The site on this carrier domain-containing protein from a Verrucomicrobiota bacterium posed a problem of mixed chemistry. Its helices and loops presented leucine, valine and proline side chains alongside hydroxyls and acidic groups, so a binder had to cover greasy surface without leaving polar groups buried and unpaired. The starting point was a helical minibinder of 82 residues.

Target sequence: MELVVNAVADERGTQEIKGRIRQFVAQTLLFNEQDYPFENADSFLQKGVIDSLGVVELVTFVSQEFGVQVNPSEVTPENFDSVDQLAGYIHRKLAQERGGNCAGS

Starting binder: SRRRRRRFFRAVLRLVSTFYRRVRRAGNPSSREKFRELMRIFFSFFRRELRRLADGSPEAPERYLRRLRRLLSKLFAELVSQ

The two are predicted to dock like this:
Amino acid sequence: MELVVNAVADERGTQEIKGRIRQFVAQTLLFNEQDYPFENADSFLQKGVIDSLGVVELVTFVSQEFGVQVNPSEVTPENFDSVDQLAGYIHRKLAQERGGNCAGS
Amino acid sequence: SRRRRRRFFRAVLRLVSTFYRRVRRAGNPSSREKFRELMRIFFSFFRRELRRLADGSPEAPERYLRRLRRLLSKLFAELVSQ
């Protein structure tokens, strides 16, 4: 029962994060697009969504919107190159900061 | 060309340096640390883009520098207002 409750809460939180990412990218990086026009798994770099300036804006958004600390070493394609990857990164950072402590970075 | 890449990179460094001095004068240690971290991320990506931007259309470097100035101005305003 506890595992099922945690899984439902995690999925709801992750879907909310994806929604926020989609909205920000569409409005800010794609210049006021009404909806994010790509799939959540599509590469930001391949679709031309981000460049060196866009990644700074994205990192700033993540820090401000979710209150997580983004270390420069964590800004990698595995974490930042799609809505899915970025949402997963944010989810892990939130869990890491809530769970406490140590060098979980 | 190598000369265009050098001139372009130097212009980028000059612009970043200008805004770092402004952030430093604001007197907020947290803002200075955040600015340095963001610039570290920026240069890690920009390093891969430098050749493409410098060797592309003649107008690409100036368009990029205008975008960079806008970004740095926005970051400065956000960091100072916090």
């Amino acid at each position: 029962m506890e595992l099922v409750v945690n899984a439902v809460a995690d999925e709801r939180g992750t879907q909310e994060i994806k929604g926020r990412i989609r909205q920000f990218v569409a409005q800010t990086l794609l210049f006021n697009e009404q909806d994010y026009p790509f799939e959540n798994a599509d590469s930001f770099l391949q679709k031309g969504v981000i460049d060196s300036l866009g990644v700074v804006e994205l990192v700033t958004f993540v820090s401000q919107e979710f209150g997580v600390q983004v270390n420069p070493s964590e800004v990698t394609p595995e974490n930042f190159d799609s809505v899915d990857q970025l949402a997963g990164y944010i989810h892990r950072k939130l869990a890491q900061e809530r769970g406490g402590n140590c060098a979980g970075s | 060309s190598r000369r265009r890449r050098r001139r372009f990179f130097r212009a980028v460094l000059r612009l970043v340096s200008t805004f770092y001095r402004r952030v430093r004068r604001a007197g907020n240690p947290s803002s200075r640390e955040k600015f340095r971290e963001l610039m570290r991320i920026f240069f890690s990506f920009f390093r891969r883009e430098l050749r493409r931007l410098a060797d592309g259309s003649p107008e690409a470097p100036e368009r990029y520098l205008r975008r960079l100035r806008r970004l740095l101005s926005k970051l400065f305003a956000e960091l100072v207002s916090q």

All structures and binding changes here were computed, not observed in experiments. Each mutant altered only the binder and was compared with the working design, the best up to that point.

## Mutant 1: K74Y, Q82E

K74Y with Q82E was predicted to impair binding. K74, on the binder's helix 3, had formed a salt bridge with target E57, whereas the uncharged tyrosine found no lasting partner. The terminal residue 82 stayed off the target in both forms, making the lost ion pair the likelier cause.

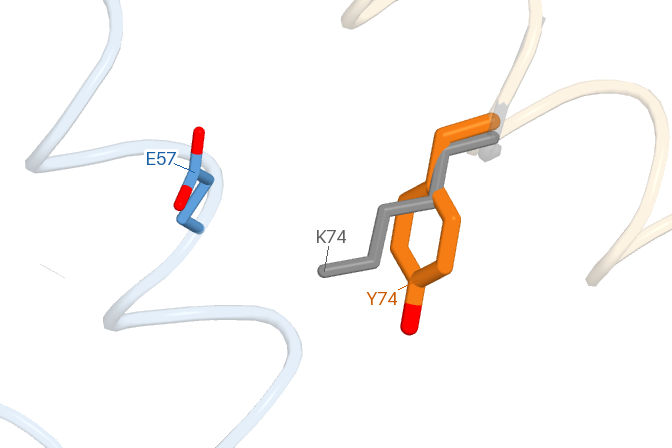
K74Y beside target E57, with the old side chain gray, the new one orange and target residues blue. Each close-up shows one of several predicted models, with close polar atoms joined by dashes; the text goes by what most predictions agree on, which may be fewer bonds.

## Mutant 2: Y64N, L75H

Predicted affinity fell sharply with Y64N and L75H, and the binder could not be placed reliably. On helix 3, Y64 had hydrogen-bonded to target S52 and leaned against L53, while L75 had covered target V56 and T60. Asparagine was probably too short, and histidine may have been too polar.

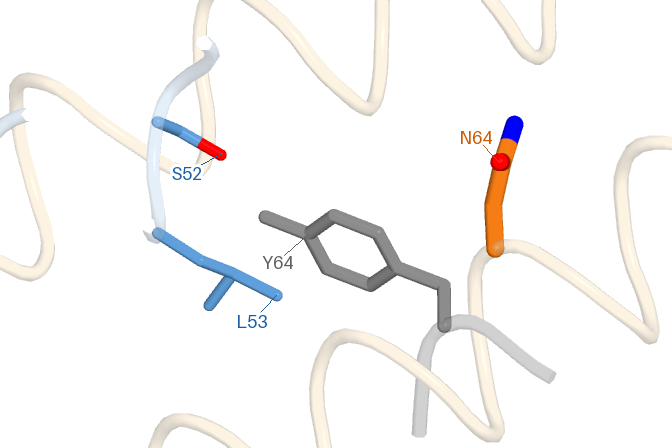
Y64N overlaid on the working design's pose, near target S52 and L53.

## Mutant 3: F46Y, E49K, L75F

F46Y, E49K and L75F ranked far worse, leaving no trustworthy pose. E49, on helix 2, had sat close to target D51, so lysine might have seemed a better partner. But the glutamate had also hydrogen-bonded to target S52, including its backbone, an acceptor role lysine cannot fill. Added bulk at binder positions 46 and 75 may also have contributed.

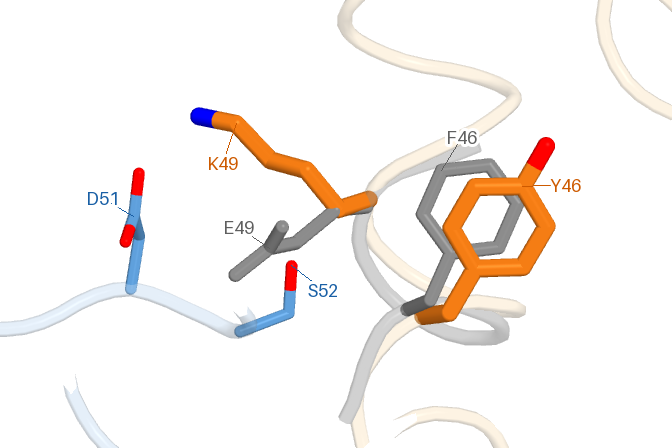
E49K and F46Y overlaid on the working design's pose, with target D51 and S52.

## Mutant 4: L38M, F46M, Q82H

Together, L38M, F46M and Q82H were predicted to destabilize the complex severely. On helix 2, M38 kept leucine's contacts with target V56 and V59, and M46 grazed target S52 as phenylalanine had. H82 made no lasting contact. Binder E78 reached target Q64, but the bridge from K74 to target E57 disappeared, a loss that only partly explained so large a drop.

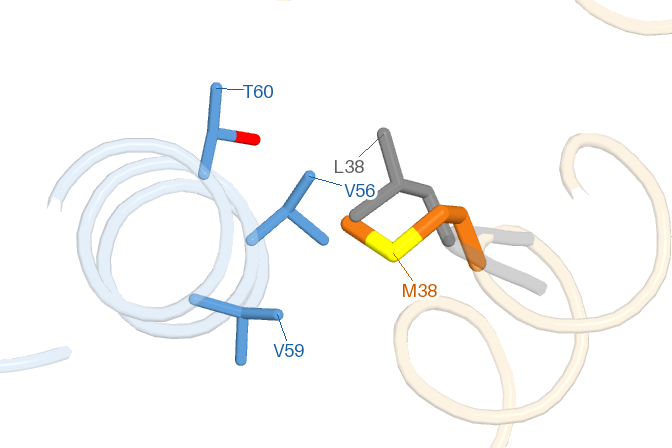
L38M against target V56, V59 and T60.

## Mutant 5: E37R, F46Y

E37R with F46Y ranked much worse. On helix 2, R37 settled against target Q69 and P72, which glutamate had only brushed, and Y46 spread over target L45, D51, S52 and V55. Meanwhile binder F45 lost target S52. The tyrosine may have crowded its neighbor; in any case, extra contact brought no overall benefit.

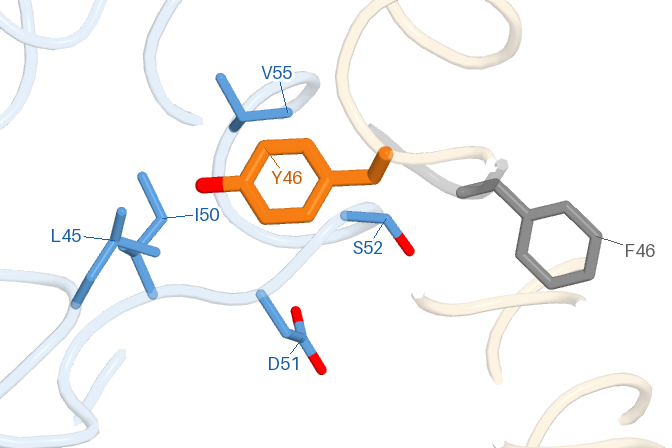
F46Y among target L45, I50, D51, S52 and V55.

## Mutant 6: L38Y, E49V, R67Q

L38Y, E49V and R67Q were predicted to impair binding greatly, and no dependable pose emerged. Valine could not reproduce E49's hydrogen bonds to target S52, nor glutamine the salt bridge from R67, on helix 3, to target D51. Tyrosine also brought bulk where L38 had met target V56 and V59. Any of these could have mattered.

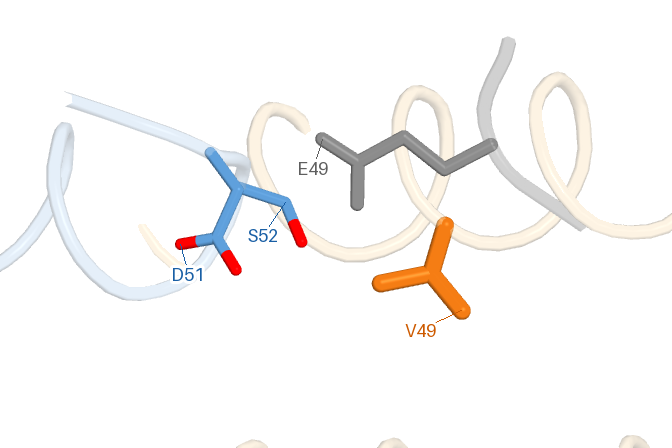
E49V superimposed on the working design's pose, beside target D51 and S52.

## Mutant 7: F46Y, E49L, L75F

With F46Y, E49L and L75F, predicted affinity dropped steeply and the binding mode became uncertain. This repeated mutant 3 with leucine instead of lysine at binder position 49. Neither could accept hydrogen bonds from target S52, although the two shared aromatic substitutions could equally have explained both results.

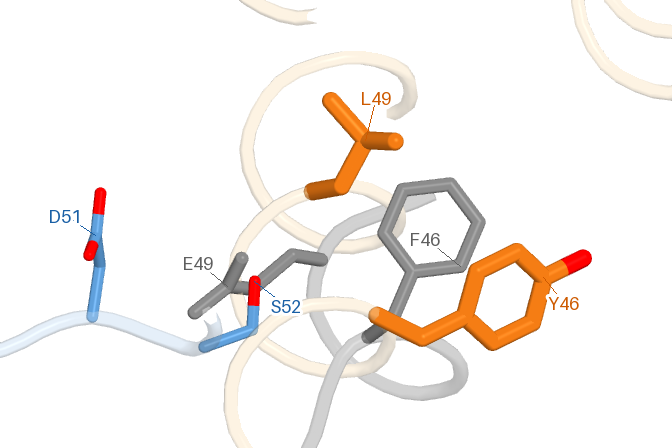
E49L and F46Y superimposed on the working design's pose, near target D51 and S52.

## Mutant 8: L38I, R67L

The pair L38I and R67L ranked far worse. L67 still touched target L53 but could not pair with D51, and the β-branched I38 met target P72 instead of V56 and V59. Binder I41 lost target V55 and V59, and binder F42 lost target L53, suggesting that helix 2 had shifted. A new contact between binder E78 and target Q64 did not compensate.

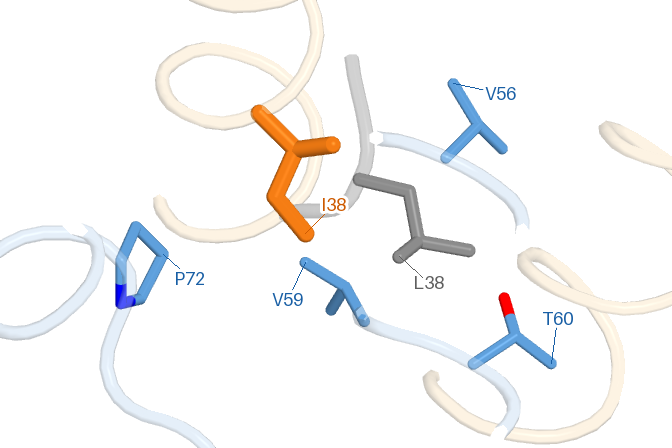
L38I with target V56, V59, T60 and P72.

## Mutant 9: Y64S, L75Y

Y64S and L75Y were predicted to destabilize the complex strongly, with no convincing placement of the binder. Serine kept a hydroxyl but presumably lacked the reach to meet target S52 or cover L53. Tyrosine at binder position 75 may have fitted poorly where leucine had lain against target V56 and T60.

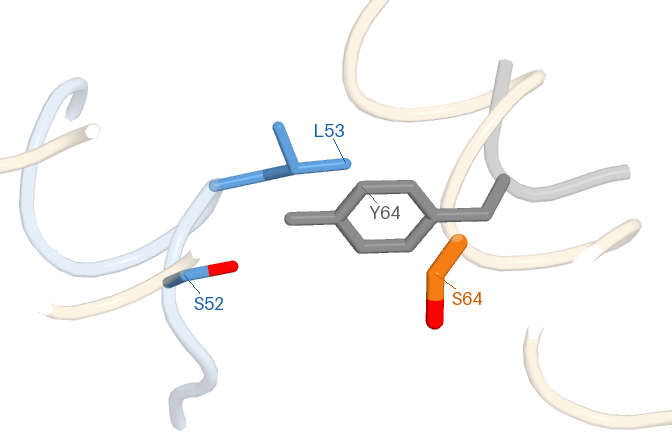
Y64S laid onto the working design's pose, with target S52 and L53.

## Mutant 10: E49G, Y64F, L68A

Predicted affinity fell a long way with E49G, Y64F and L68A, and the pose was unresolved. The first two removed both binder side chains that had hydrogen-bonded to target S52, and glycine also tends to weaken helices. Alanine shortened the helix 3 residue that had rested on target L53, so polar and nonpolar contacts were probably lost together.

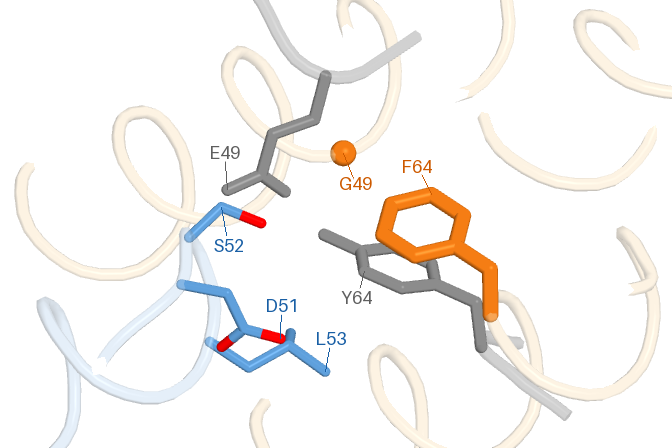
E49G and Y64F laid onto the working design's pose, around target D51, S52 and L53.

## Mutant 11: Y64H, R67Y

Y64H combined with R67Y ranked much worse and gave no reliable complex. Both original residues had flanked target L53 while making a polar bond, Y64 to target S52 and R67 to target D51. The new rings could in principle offer surface, but histidine had less reach and tyrosine no positive charge.

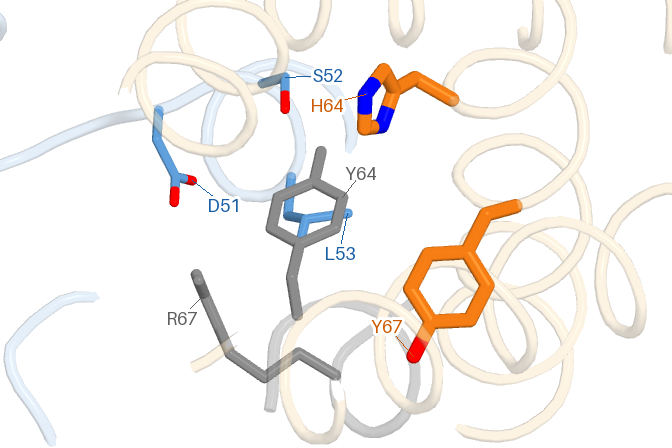
Y64H and R67Y overlaid on the working design's pose, with target D51, S52 and L53.

## Mutant 12: R40E, L68M

R40E and L68M were predicted to improve binding, and this mutant became the working design. E40, on helix 2, still touched target P72, and M68 still touched target L53, so the contacts did not explain the gain. Flexible methionine may have fitted better, or glutamate may have eased repulsion within the arginine-rich binder; neither was tested alone.

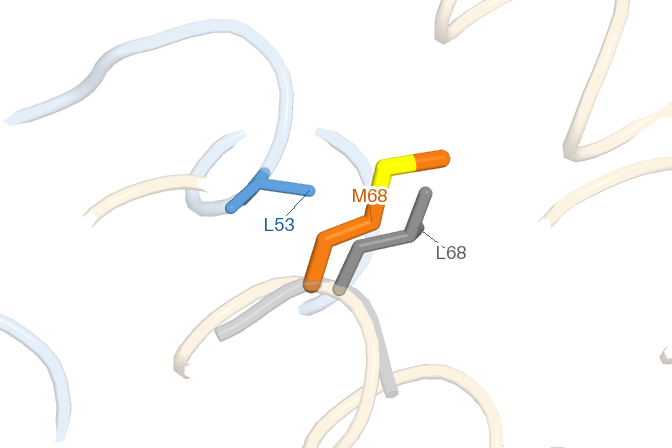
L68M beside target L53.

## Mutant 13: E37R, L38F

Adding E37R and L38F was predicted to impair binding severely. R37 touched target P72 as glutamate had, and F38 extended from target V56 onto V59 and T60. The broader contact offered no explanation for the drop, though E37R had also been present in mutant 5 and added positive charge to an already basic binder.

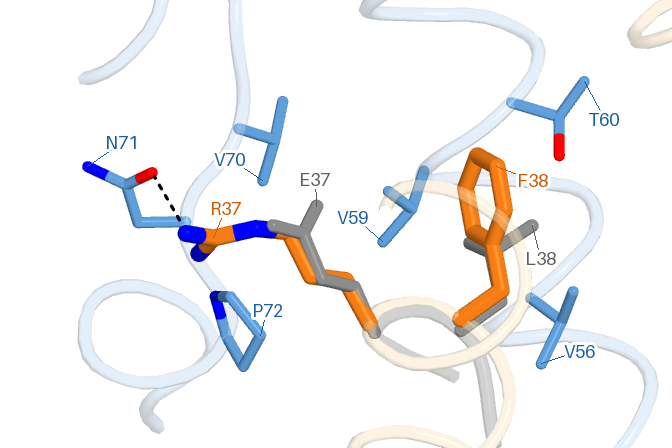
L38F and E37R with target V56, V59, T60 and P72.

## Mutant 14: E37I, F46N, E78Y

E37I, F46N and E78Y ranked far worse, and the binder's position was left in doubt. E37 had lain against target P72, F46 had skimmed target S52, and E78, on helix 3, had just reached target T60 and Q64. Such modest contacts explained little, but isoleucine and asparagine both favor helices less than the residues they replaced.

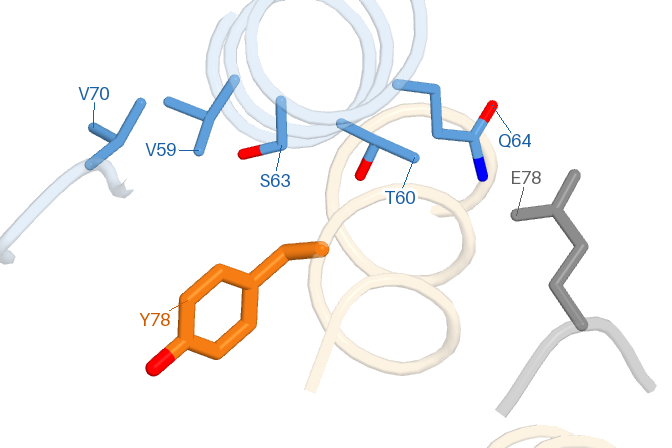
E78Y superimposed on the working design's pose, near target V59, T60, S63 and Q64.

## Mutant 15: Y64I, R67Y

Predicted affinity plunged with Y64I and R67Y, again without a credible pose. Isoleucine could not hydrogen-bond to target S52, and tyrosine could not form a salt bridge with target D51. As in mutant 11, nonpolar surface alone seemed insufficient beside target L53.

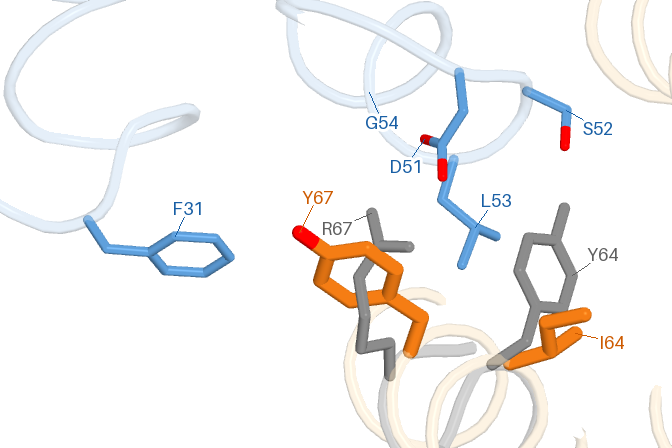
R67Y and Y64I laid onto the working design's pose, around target D51, S52 and L53.

## Mutant 16: F42Y, F46G

F42Y and F46G were predicted to destabilize the complex greatly. Y42, on helix 2, kept target S52 and L53 and added V56, while G46 remained marginally in touch with target S52. Binder I41 lost target V55. A buried hydroxyl or a helix loosened by glycine could have been responsible, but the contacts did not settle it.

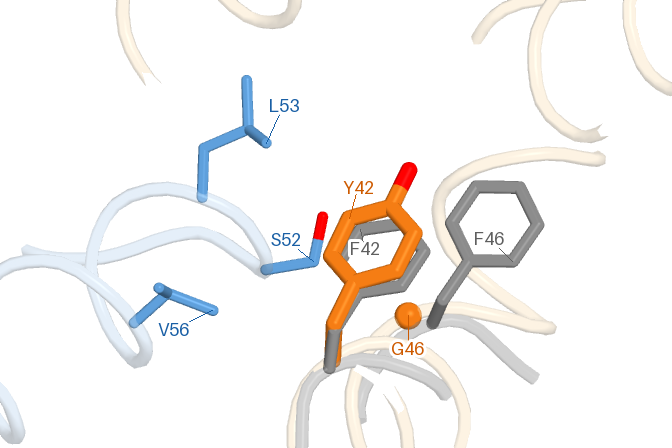
F42Y and F46G beside target S52, L53 and V56.

## Mutant 17: R22K, F45W, E78L

R22K, F45W and E78L were predicted to stabilize the complex and were carried into the working design. Binder F45, on helix 2, had touched target L45, S52, V55 and V75. Tryptophan kept these, added target I50, T76, P77 and F80, and hydrogen-bonded to the backbone of target V75, presumably through its indole NH.

L78 settled against target Q64, K22 on helix 1 stayed off the interface, and binder I41 lost target V55. Filling the pocket with tryptophan seemed the likeliest source of the gain, although it was not isolated.

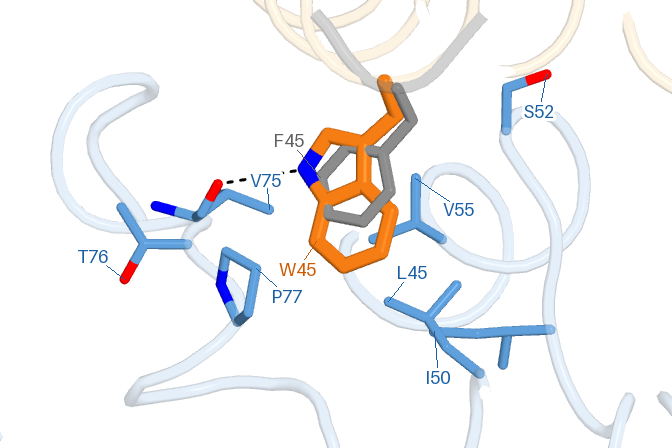
F45W among target L45, I50, S52, V55, V75, T76 and P77.

## Mutant 18: K34L, E37K, F42I

K34L, E37K and F42I ranked much worse, with no secure binding mode. On helix 2, K34 had made no lasting contact, E37 had touched target P72, and F42 had covered target S52 and L53. The smaller isoleucine may have left a gap, while lysine reversed the charge at binder position 37.

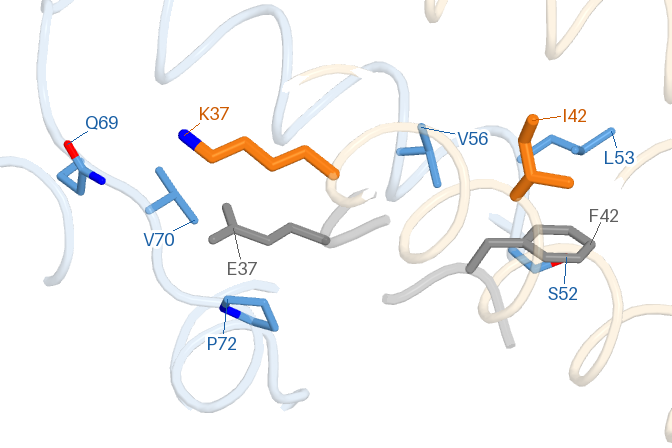
F42I and E37K overlaid on the working design's pose, with target S52, L53, V56 and P72.

## Mutant 19: L13E, F19A, W45Q

Predicted affinity fell heavily with L13E, F19A and W45Q. Glutamine retained only target S52, giving up the rest of tryptophan's pocket and the backbone hydrogen bond, although binder L38 regained target V59. This supported a large ring at binder position 45. However, L13 and F19, on helix 1 and off the interface, may have been supporting the binder's fold.

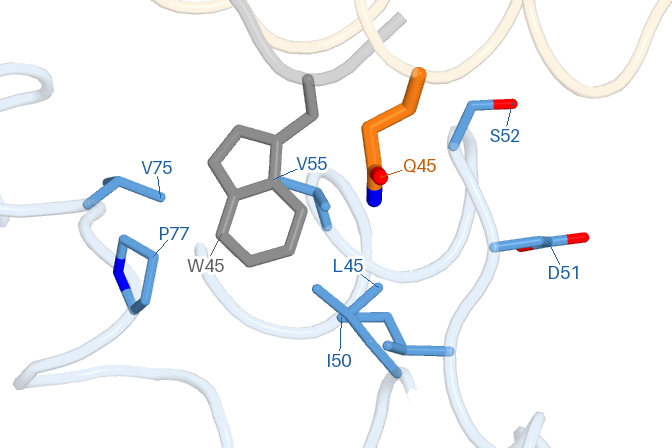
W45Q among target L45, I50, S52, V55, V75 and P77.

## What the predictions favored

The best design was mutant 17, carrying R22K, R40E, F45W, L68M and E78L. It ranked far better than the start, and its interface was predicted with confidence.

Final binder: SRRRRRRFFRAVLRLVSTFYRKVRRAGNPSSREKFRELMEIFFSWFRRELRRLADGSPEAPERYLRRMRRLLSKLFALLVSQ

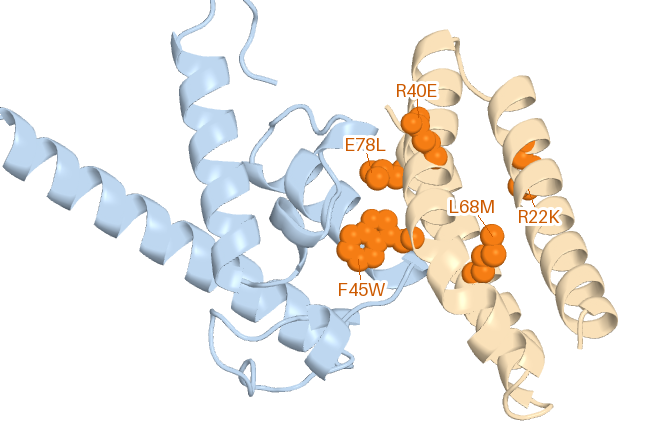
The final complex, with the target pale blue, the binder pale orange and side chains that differ from the start as orange spheres.

The predictions favored a hydrophobic center with well-placed polar partners. Binder position 45 suited tryptophan, which filled the pocket lined by target L45, I50, V55, V75, P77 and F80 and bonded to its backbone. Binder L38, I41, F42, M68 and L71 supplied nonpolar cover for target L53, V56, V59 and P72, with L78 beside target Q64. Binder E49 and Y64 provided hydrogen bonds to target S52, while R67 and K74 supplied positive charges for target D51 and E57.

The predictions argued against removing those polar partners, even E49 with its like-charged neighbor, and against a small polar residue at binder position 45. Every mutant altering binder E37, L38, F42, F46 or L75 also ranked far worse, sometimes despite added contacts. Because mutations always came in combination, these were cautions rather than verdicts on single residues.